# Substitutions in an antibody Fv against nitrate reductase

The target was the FAD-binding FR-type domain of nitrate reductase [NADPH] from Aspergillus niger.

Target sequence: KSWTKATLVKRTDVSWDTRIFTFQLQHDKQTLGLPIGQHLMIKVADPTSKEAIIRSYTPISDTNQEGTMDLLVKIYFDTPTVKGGKMTMALEKLALGSEIDCKGPTGRFEYL

Starting Fv, numbered sequentially along each chain: VH: QVQLQESGPGLVKPSQTLSLTCSFSGFELSTKHMAVGWIRQPSGKGLEWLAYIFYNDFPLYNPSLKSRLTISKDTSKNQVSLKITSVTAADTAVYFCARVYDGVIDYWGQGTLVTVSS VL: DIQMTQSTSSLSASVGDRVTITCRASQRINGHLAWYQQKPGKAVKLLIYYASNLRSGVPSRFSGSGSGTDYTLTISSLQQEDFATYFCQQIYFIPLTFGQGTKLEIK

Predicted complex (target, then binder):
């Protein structure tokens, strides 16, 4: 529907290139409201240009989880010869306590 | 021009609640990614992060102390307060107020000593 | 919790020396590290943020470097006013944690 704010509160190191990012929703009782088969849009400012980067993610947390959401993200790092993933590098550089915007639901719903 | 000043009770008895106030000037806690918070240093020991409160009222606590900590702000007074419940001698320390931008402490207060003693 | 280790608790040096202070994180912190200077009776000062960025107003003899888990603060030519205690802090994982400090003393 509209963009809502979420705050990065925890970064969990899963492996050398994979993180769980935990975002606090604006209210302790807030849920994502994300139906099965749909995605959440995440908007983060590019750390260099400050322009918006928008990508879709499916949280690994339960859609009815209150207060927080968890994103499992593989980071595609910059190398000397190849630029990394734009969104994943922005998330990797994000300071704890920073706000992002999220919006949903989006995507396809499949009735089985 | 940025200044942060801590005020606290000096002496607190065990099991009581320690209340601290940070009064700040030269800025308002309204800028994105900005926070004010608390760091402590027991005598002869290292620094320990306690809590931040961000411009958007979001609190961030040290998990080991979270059950005993409450941080709050009063934007109209340019103040941030910290309460620590059920204090013991382990809570004796110098308490610093800090301004944080993008996760980094860019200004510290002078600190105020709090002693927990019978 | 991420342990920040400054292996040297006290270090003696003379004015004009090049001094290097080290800080090691128990896990990768990807450059999310700050260095602070603490002197008795003075407010703590930020020197370096995000591993290598010099804060405005800090003398250029201070520099920071490192990546991953290993970080250094370097003072290229020590001055009398640089005798202080230096702390690193990681700002990547909760809880935010500090090194134990390195006291730099006059030889």
């Amino acid at each position: 529907k509209s963009w809502t704010k979420a705050t990065l509160v925890k970064r969990t190191d899963v492996s050398w290139d994979t993180r769980i990012f935990t975002f606090q929703l604006q209210h302790d009782k807030q849920t994502l409201g994300l139906p099965i088969g749909q995605h959440l849009m995440i908007k983060v400012a590019d750390p260099t240009s400050k322009e918006a980067i928008i990508r879709s993610y499916t949280p690994i947390s339960d859609t009815n989880q209150e207060g927080t959401m968890d994103l499992l993200v593989k980071i595609y790092f910059d190398t000397p010869t190849v630029k990394g993933g734009k969104m994943t590098m922005a998330l990797e550089k994000l300071a704890l306590g920073s706000e992002i915007d999220c919006k949903g639901p989006t995507g396809r719903f499949e009735y089985l | 021009q940025v200044q942060l000043q801590e005020s606290g009770p000096g002496l607190v008895k065990p099991s009581q609640t320690l209340s601290l106030t940070c009064s700040f000037s030269g800025f308002e806690l309204s800028t994105k990614h900005m926070a004010v918070g608390w760091i402590r240093q027991p005598s002869g020991k290292g620094l320990e992060w306690l809590a931040y409160i961000f411009y958007n009222d979001f609190p961030l606590y040290n998990p080991s102390l979270k059950s005993r900590l409450t941080i709050s702000k009063d934007t109209s007074k340019n103040q941030v307060s910290l309460k620590i419940t059920s204090v013991t001698a382990a809570d004796t320390a110098v308490y610093f107020c800090a301004r944080v931008y993008d996760g980094v402490i860019d200004y510290w207060g002078q600190g105020t000593l709090v002693t927990v003693s019978s | 919790d991420i342990q920040m280790t400054q292996s040297t608790s006290s270090l003696s040096a003379s004015v004009g020396d090049r001094v290097t202070i080290t800080c090691r994180a128990s896990q990768r912190i990807n450059g999310h590290l700050a260095w602070y200077q603490q002197k008795p009776g003075k407010a703590v000062k930020l020197l370096i943020y995000y591993a290598s960025n010099l804060r405005s107003g800090v003398p250029s003899r201070f520099s920071g470097s490192g990546s991953g888990t290993d970080y250094t603060l370097t003072i290229s030519s020590l001055q009398q006013e640089d005798f202080a205690t230096y702390f690193c802090q990681q700002i990547y994982f909760i809880p935010l944690t500090f090194g134990q400090g390195t006291k730099l003393e006059i030889k």

Every structure and binding effect described here was computed rather than measured.

## The VL loops and neighbouring CDR-H2

Making VL N30A and VL F93D in the starting design raised predicted binding greatly. In CDR-L3, VL Phe93 had rested against target Asp13. The new aspartate formed a salt bridge with target Lys10, lay against target Arg11 and hydrogen-bonded to its backbone. A carboxylate plausibly suited this basic stretch of strand better than a phenyl ring did.

In CDR-L1, VL Ala30 replaced the asparagine's hydrogen bond to target Glu92 with simple packing. VL Tyr92 also gave up its bond to that glutamate and engaged target Asp13. Neither substitution could be credited alone, and both were carried forward in the incumbent, the best design so far.

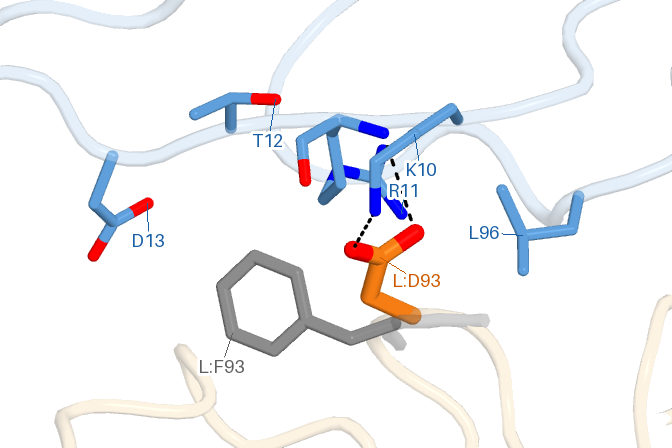
VL F93D near target Lys10, Arg11 and Asp13, with the old side chain gray, the new one orange and target residues blue. Throughout, dashed lines are the polar contacts of just the one model drawn; the text goes by what most predictions agree on, which may be fewer bonds.

The next mutant, VH L60I with VL I94L, seemed to hurt predicted binding. VH Leu60 had packed against target Val9, whereas isoleucine found no lasting contact, perhaps because it branches closer to the backbone. VL Leu94 settled against target Leu96, which the isoleucine had only grazed, but VL Tyr92 lost its packing with target Asp13. Even exchanges between isomers could rearrange contacts, and the incumbent stayed.

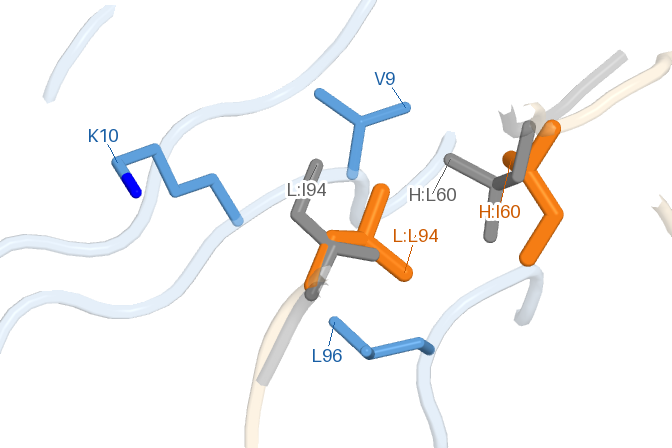
VL I94L and VH L60I beside target Val9, Lys10 and Leu96.

With VL R28Y and VL I94V, the Fv was predicted to rank below the incumbent. VL Arg28 had formed a salt bridge with target Asp13 and hydrogen bonds to the backbone of target Ser15 and Trp16, despite the like charge of target Arg19 nearby. The uncharged tyrosine lay against target Phe77 and Glu92 instead, while the smaller VL Val94 merely brushed target Lys10.

Hydrogen bonds shifted elsewhere too: VL His32 gained one to the backbone of target Lys93, and VH Asn56 lost its bond to target Glu99. Losing the arginine's polar contacts may have contributed to the decline.

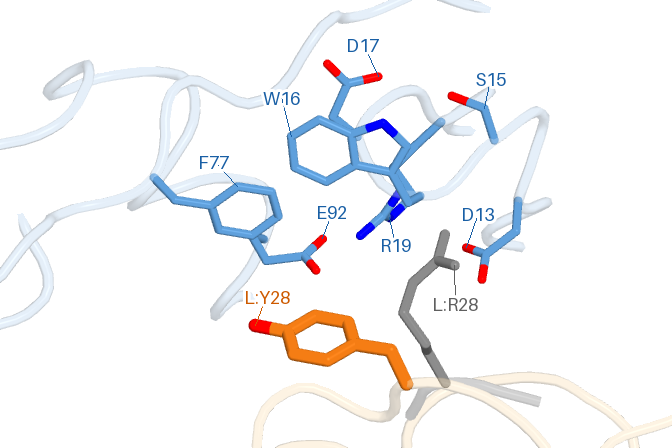
VL R28Y among target Asp13, Ser15, Trp16, Phe77 and Glu92.

## The VH loops along target Ala95 to Glu99

The computed verdict on VH Y55M with VH N56D was a large loss. Both original CDR-H2 residues had hydrogen-bonded to target Glu99, and the tyrosine had also packed against it. The mutant could not be placed reliably, so its contacts were unknown. Chemistry suggested a reason: methionine lacks the hydroxyl donor, and aspartate would put a negative charge beside the glutamate.

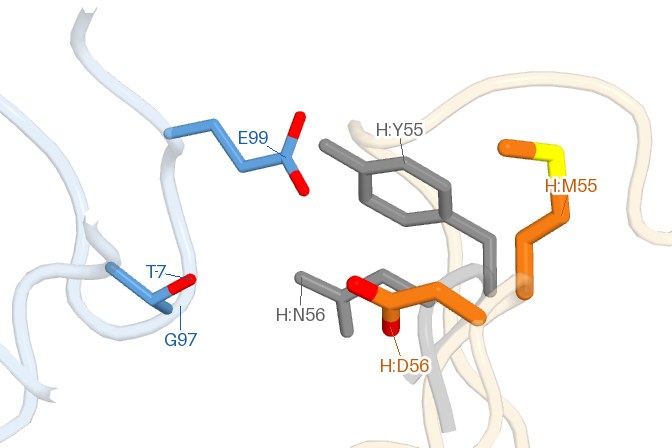
VH Y55M and VH N56D near target Thr7, Gly97 and Glu99.

For VH E28S with VH H33N, the predicted effect was favorable for binding. VH position 28 made no stable contact as either glutamate or serine, and VH Asn33 only skimmed target Ser98, as the histidine had in the incumbent. The contacts therefore did not explain the gain. Both CDR-H1 substitutions were kept in the new incumbent.

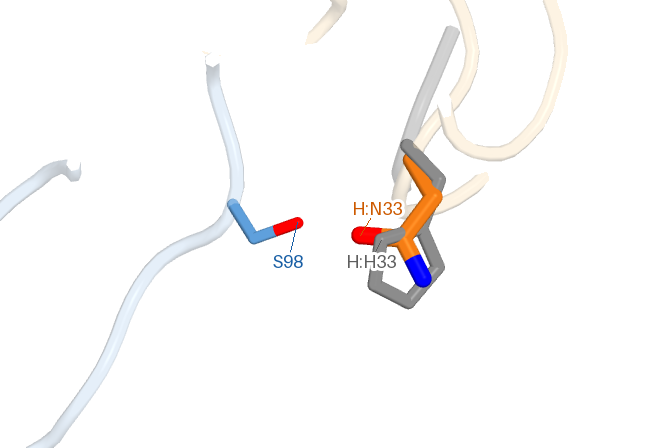
VH H33N next to target Ser98.

The modelled affinity conferred by VH N56A and VH D102V trailed that of the incumbent. VH Asn56 had both packed against target Glu99 and hydrogen-bonded to it, while alanine, shorter and without an amide, hardly reached it. In CDR-H3, VH Asp102 had made only glancing contact with target Ala95, and valine added just a light touch on target Ser98. The missing hydrogen bond seemed the likelier cause, although it was not tested alone.

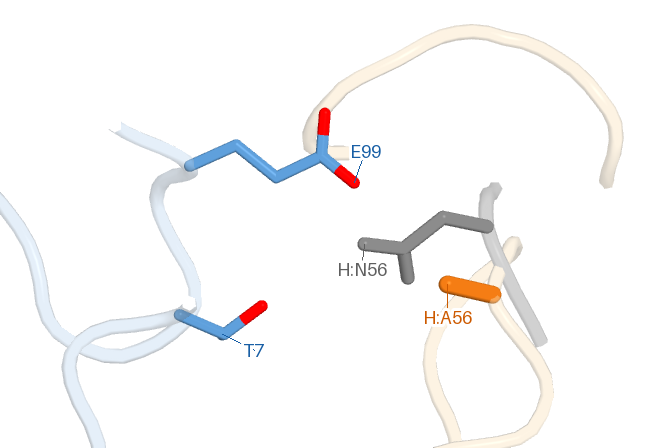
VH N56A with target Thr7 and Glu99.

Introducing VH F54R and VL R28N sent predicted binding sharply down. VH Phe54 had lain on target Gly97, where the absence of a side chain lets a flat ring approach the backbone. VL Arg28 had leaned on target Trp16 and bonded to the backbone of target Ser15. No trustworthy arrangement emerged for the mutant. A flexible, charged arginine may have been a poor substitute for the ring, and asparagine may have been too short to reach that target loop.

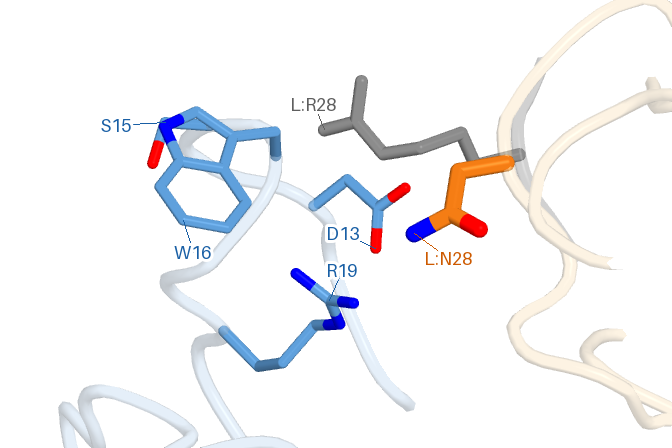
VL R28N near target Asp13, Ser15, Trp16 and Arg19.

In the predictions, VH F54Y with VH D102T appeared to hurt binding. VH Tyr54 still covered target Gly97, and VH Thr102 stayed at the margin, near target Ala95 and Leu96. VH Lys32 and Asn33 gained contacts with target Glu99, but VL Arg28 let go of target Ser15 and Trp16. The local contacts offered no clear explanation, though the distant loss or the cost of burying a new hydroxyl could have mattered.

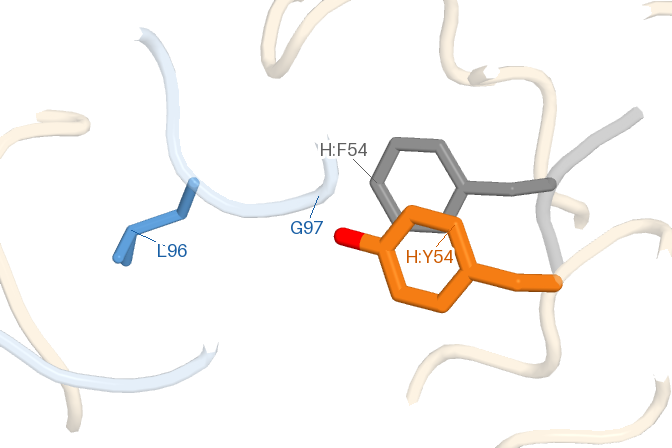
VH F54Y beside target Leu96 and Gly97.

## The polar and aromatic contacts of the VL loops and CDR-H2

With VL Y92Q and VL D93E, the Fv was expected to rank far below the incumbent as a binder. VL Tyr92 had made a backbone hydrogen bond with target Arg11, packed against target Arg11 and Asp13, and hydrogen-bonded to target Asp13 and Arg19. VL Asp93 had supplied the salt bridge to target Lys10. The mutant's position on the target was uncertain. Glutamine probably could not reproduce the ring's packing, and glutamate, though still acidic, carried its charge one carbon farther out.

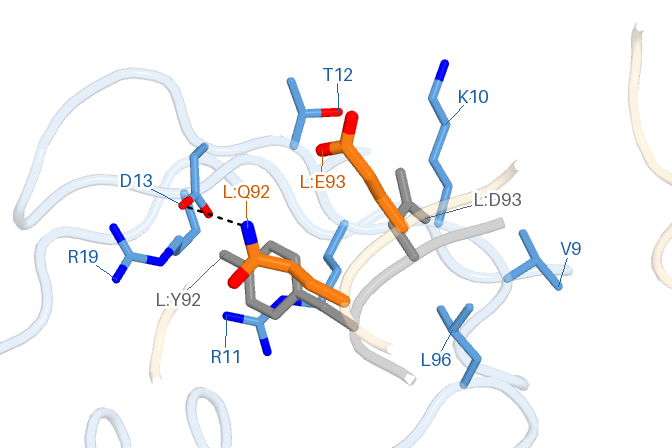
VL Y92Q and VL D93E with target Lys10, Arg11, Asp13 and Arg19.

For VH Y55F with VL D93E, the verdict was a large predicted loss. VH Phe55 kept the packing against target Glu99 but had no hydroxyl to bond with it. VL Glu93 lost both the salt bridge to target Lys10 and the bond to the backbone of target Arg11, and only grazed target Arg11 and Leu96. Keeping the charge had not kept the contacts, which suggested that side-chain length mattered here.

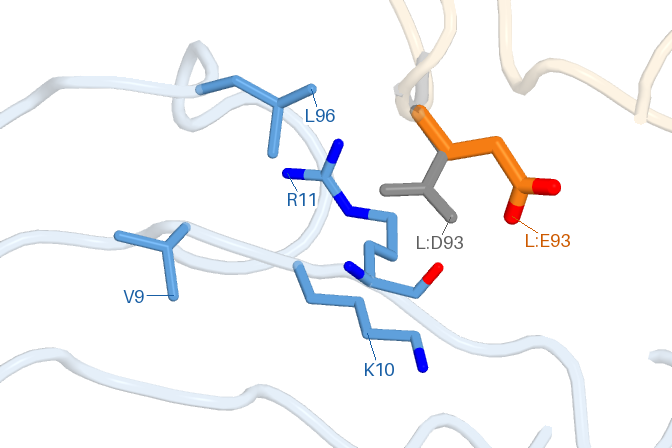
VL D93E near target Lys10, Arg11 and Leu96.

The computed effect of VH Y55F with VH F58W was about neutral for binding, and the incumbent stayed. VH Phe55 again packed against target Glu99 without a hydrogen bond. VH Phe58 had contacted target Val9 and Gln24, whereas the larger tryptophan contacted target Gln24 and Gln26. Since VH Y55F was tolerated here, VL D93E became the likelier cause of the previous loss, unless the tryptophan was offsetting a cost.

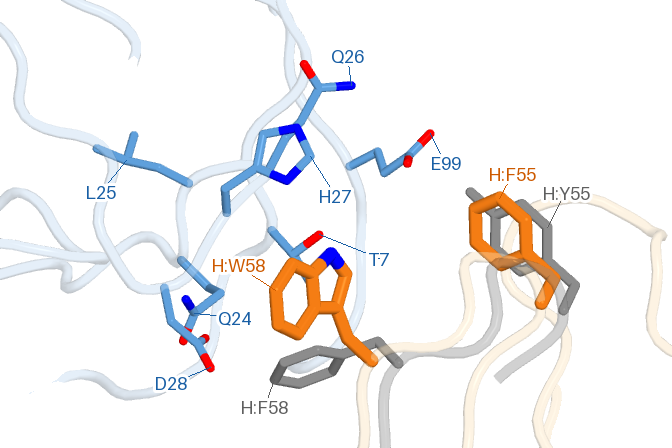
VH F58W and VH Y55F with target Gln24, Gln26 and Glu99.

The predicted affinity with VH F54N and VL H32F fell far short of the incumbent's. VH Phe54 had covered target Gly97, while VL His32 had packed against target Lys93 and hydrogen-bonded to the backbone of target Glu92, both in a helix. Modelling gave no dependable complex. Asparagine offers little flat surface and a phenylalanine side chain cannot donate that hydrogen bond, so either substitution could have been responsible.

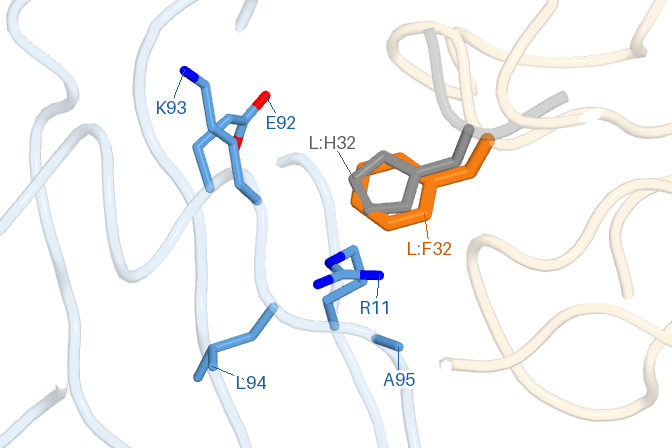
VL H32F beside target Glu92, Lys93 and Leu94.

When VL Y92I and VL D93A were made, expected binding dropped steeply. The original pair had gripped target Lys10, Arg11, Asp13 and Arg19, but no convincing placement was found for the mutant. Aliphatic side chains could supply neither the tyrosine's hydroxyl nor the aspartate's charge, and presumably matched this charged patch poorly.

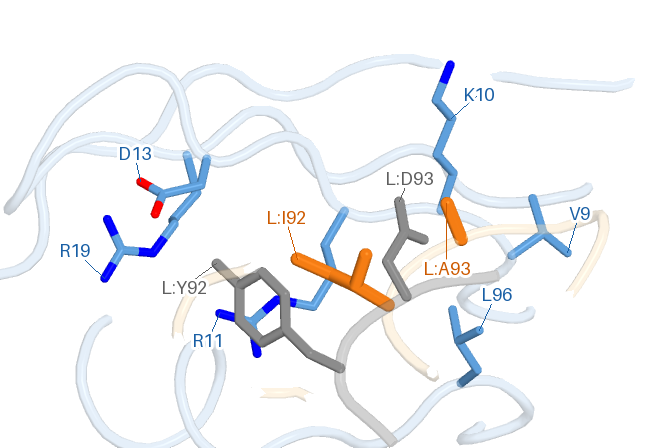
VL Y92I and VL D93A near target Lys10, Arg11, Asp13 and Arg19.

## The interface rim and the patch around target Val9 and Leu96

VH D102I with VL R28K seemed to hurt predicted binding badly. VH Ile102 remained peripheral like the aspartate, brushing target Ala95, Leu96 and Ser98. VL Lys28 kept the positive charge but lost the arginine's hold on target Ser15 and Trp16, perhaps because it lacks the flat guanidinium group. VH Asn56 also lost its bond to target Glu99, although VH Lys32 and Asn33 gained contacts there. The loss could not be assigned to one substitution.

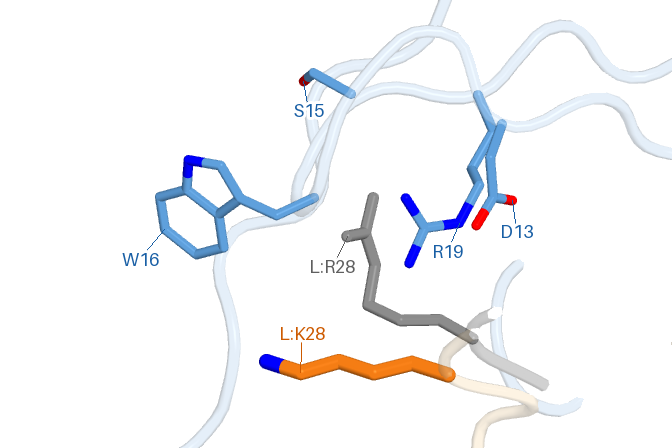
VL R28K with target Asp13, Ser15, Trp16 and Arg19.

With VH F58V and VH L60M, the Fv was predicted to rank above the incumbent. In that incumbent, VH Leu60 had only lightly touched target Val9 and Leu96. Methionine packed against both, its longer, flexible chain plausibly fitting this hydrophobic patch better. VH Val58 kept the phenylalanine's contact with target Gln24 and exchanged target Val9 for Thr7, possibly leaving room for the methionine. VL Arg28 lost its bond to the backbone of target Ser15. Both substitutions were carried forward, their separate contributions unknown.

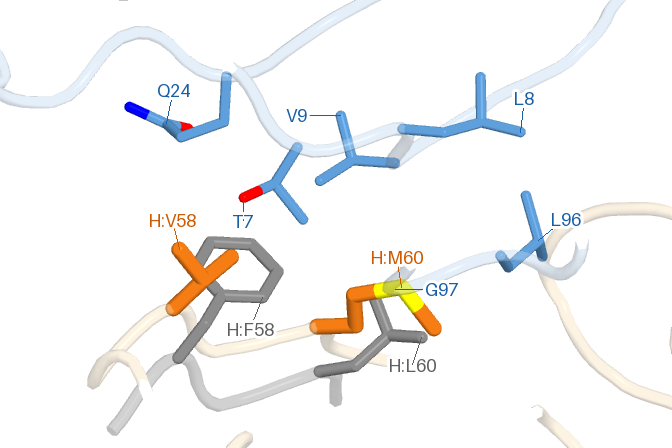
VH F58V and VH L60M among target Thr7, Val9, Gln24 and Leu96.

## The whole interface

The best design combined VH E28S, H33N, F58V and L60M with VL N30A and F93D. It was predicted to bind far better than the starting Fv, with a confidently modelled interface.

Final sequence: VH: QVQLQESGPGLVKPSQTLSLTCSFSGFSLSTKNMAVGWIRQPSGKGLEWLAYIFYNDVPMYNPSLKSRLTISKDTSKNQVSLKITSVTAADTAVYFCARVYDGVIDYWGQGTLVTVSS VL: DIQMTQSTSSLSASVGDRVTITCRASQRIAGHLAWYQQKPGKAVKLLIYYASNLRSGVPSRFSGSGSGTDYTLTISSLQQEDFATYFCQQIYDIPLTFGQGTKLEIK

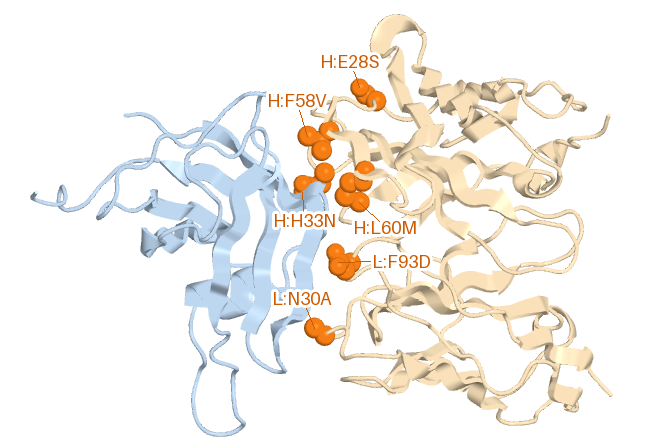
The final complex, with the target pale blue, the binder pale orange and side chains that differ from the start as orange spheres.

Against the target's charged strand, the predictions favored tyrosine at VL 92, for packing and hydrogen bonds, and the short acid aspartate at VL 93, for target Lys10 and Arg11. VL Ala30 and His32 met the target helix, and mutants replacing VL Arg28 or Ile94 all ranked lower.

In CDR-H2, they favored phenylalanine at VH 54 over target Gly97, and an aromatic ring at VH 55 with a neutral hydrogen-bond donor at VH 56 beside target Glu99. A compact valine at VH 58 paired well with a methionine at VH 60 that reached target Val9 and Leu96.

Because the substitutions came in pairs, these preferences remained inferences. The predictions argued against placing an acid beside target Glu99, stripping the polar groups from VL 92 and 93, or assuming that a side chain of the same charge, such as glutamate for aspartate or lysine for arginine, would keep the same contacts.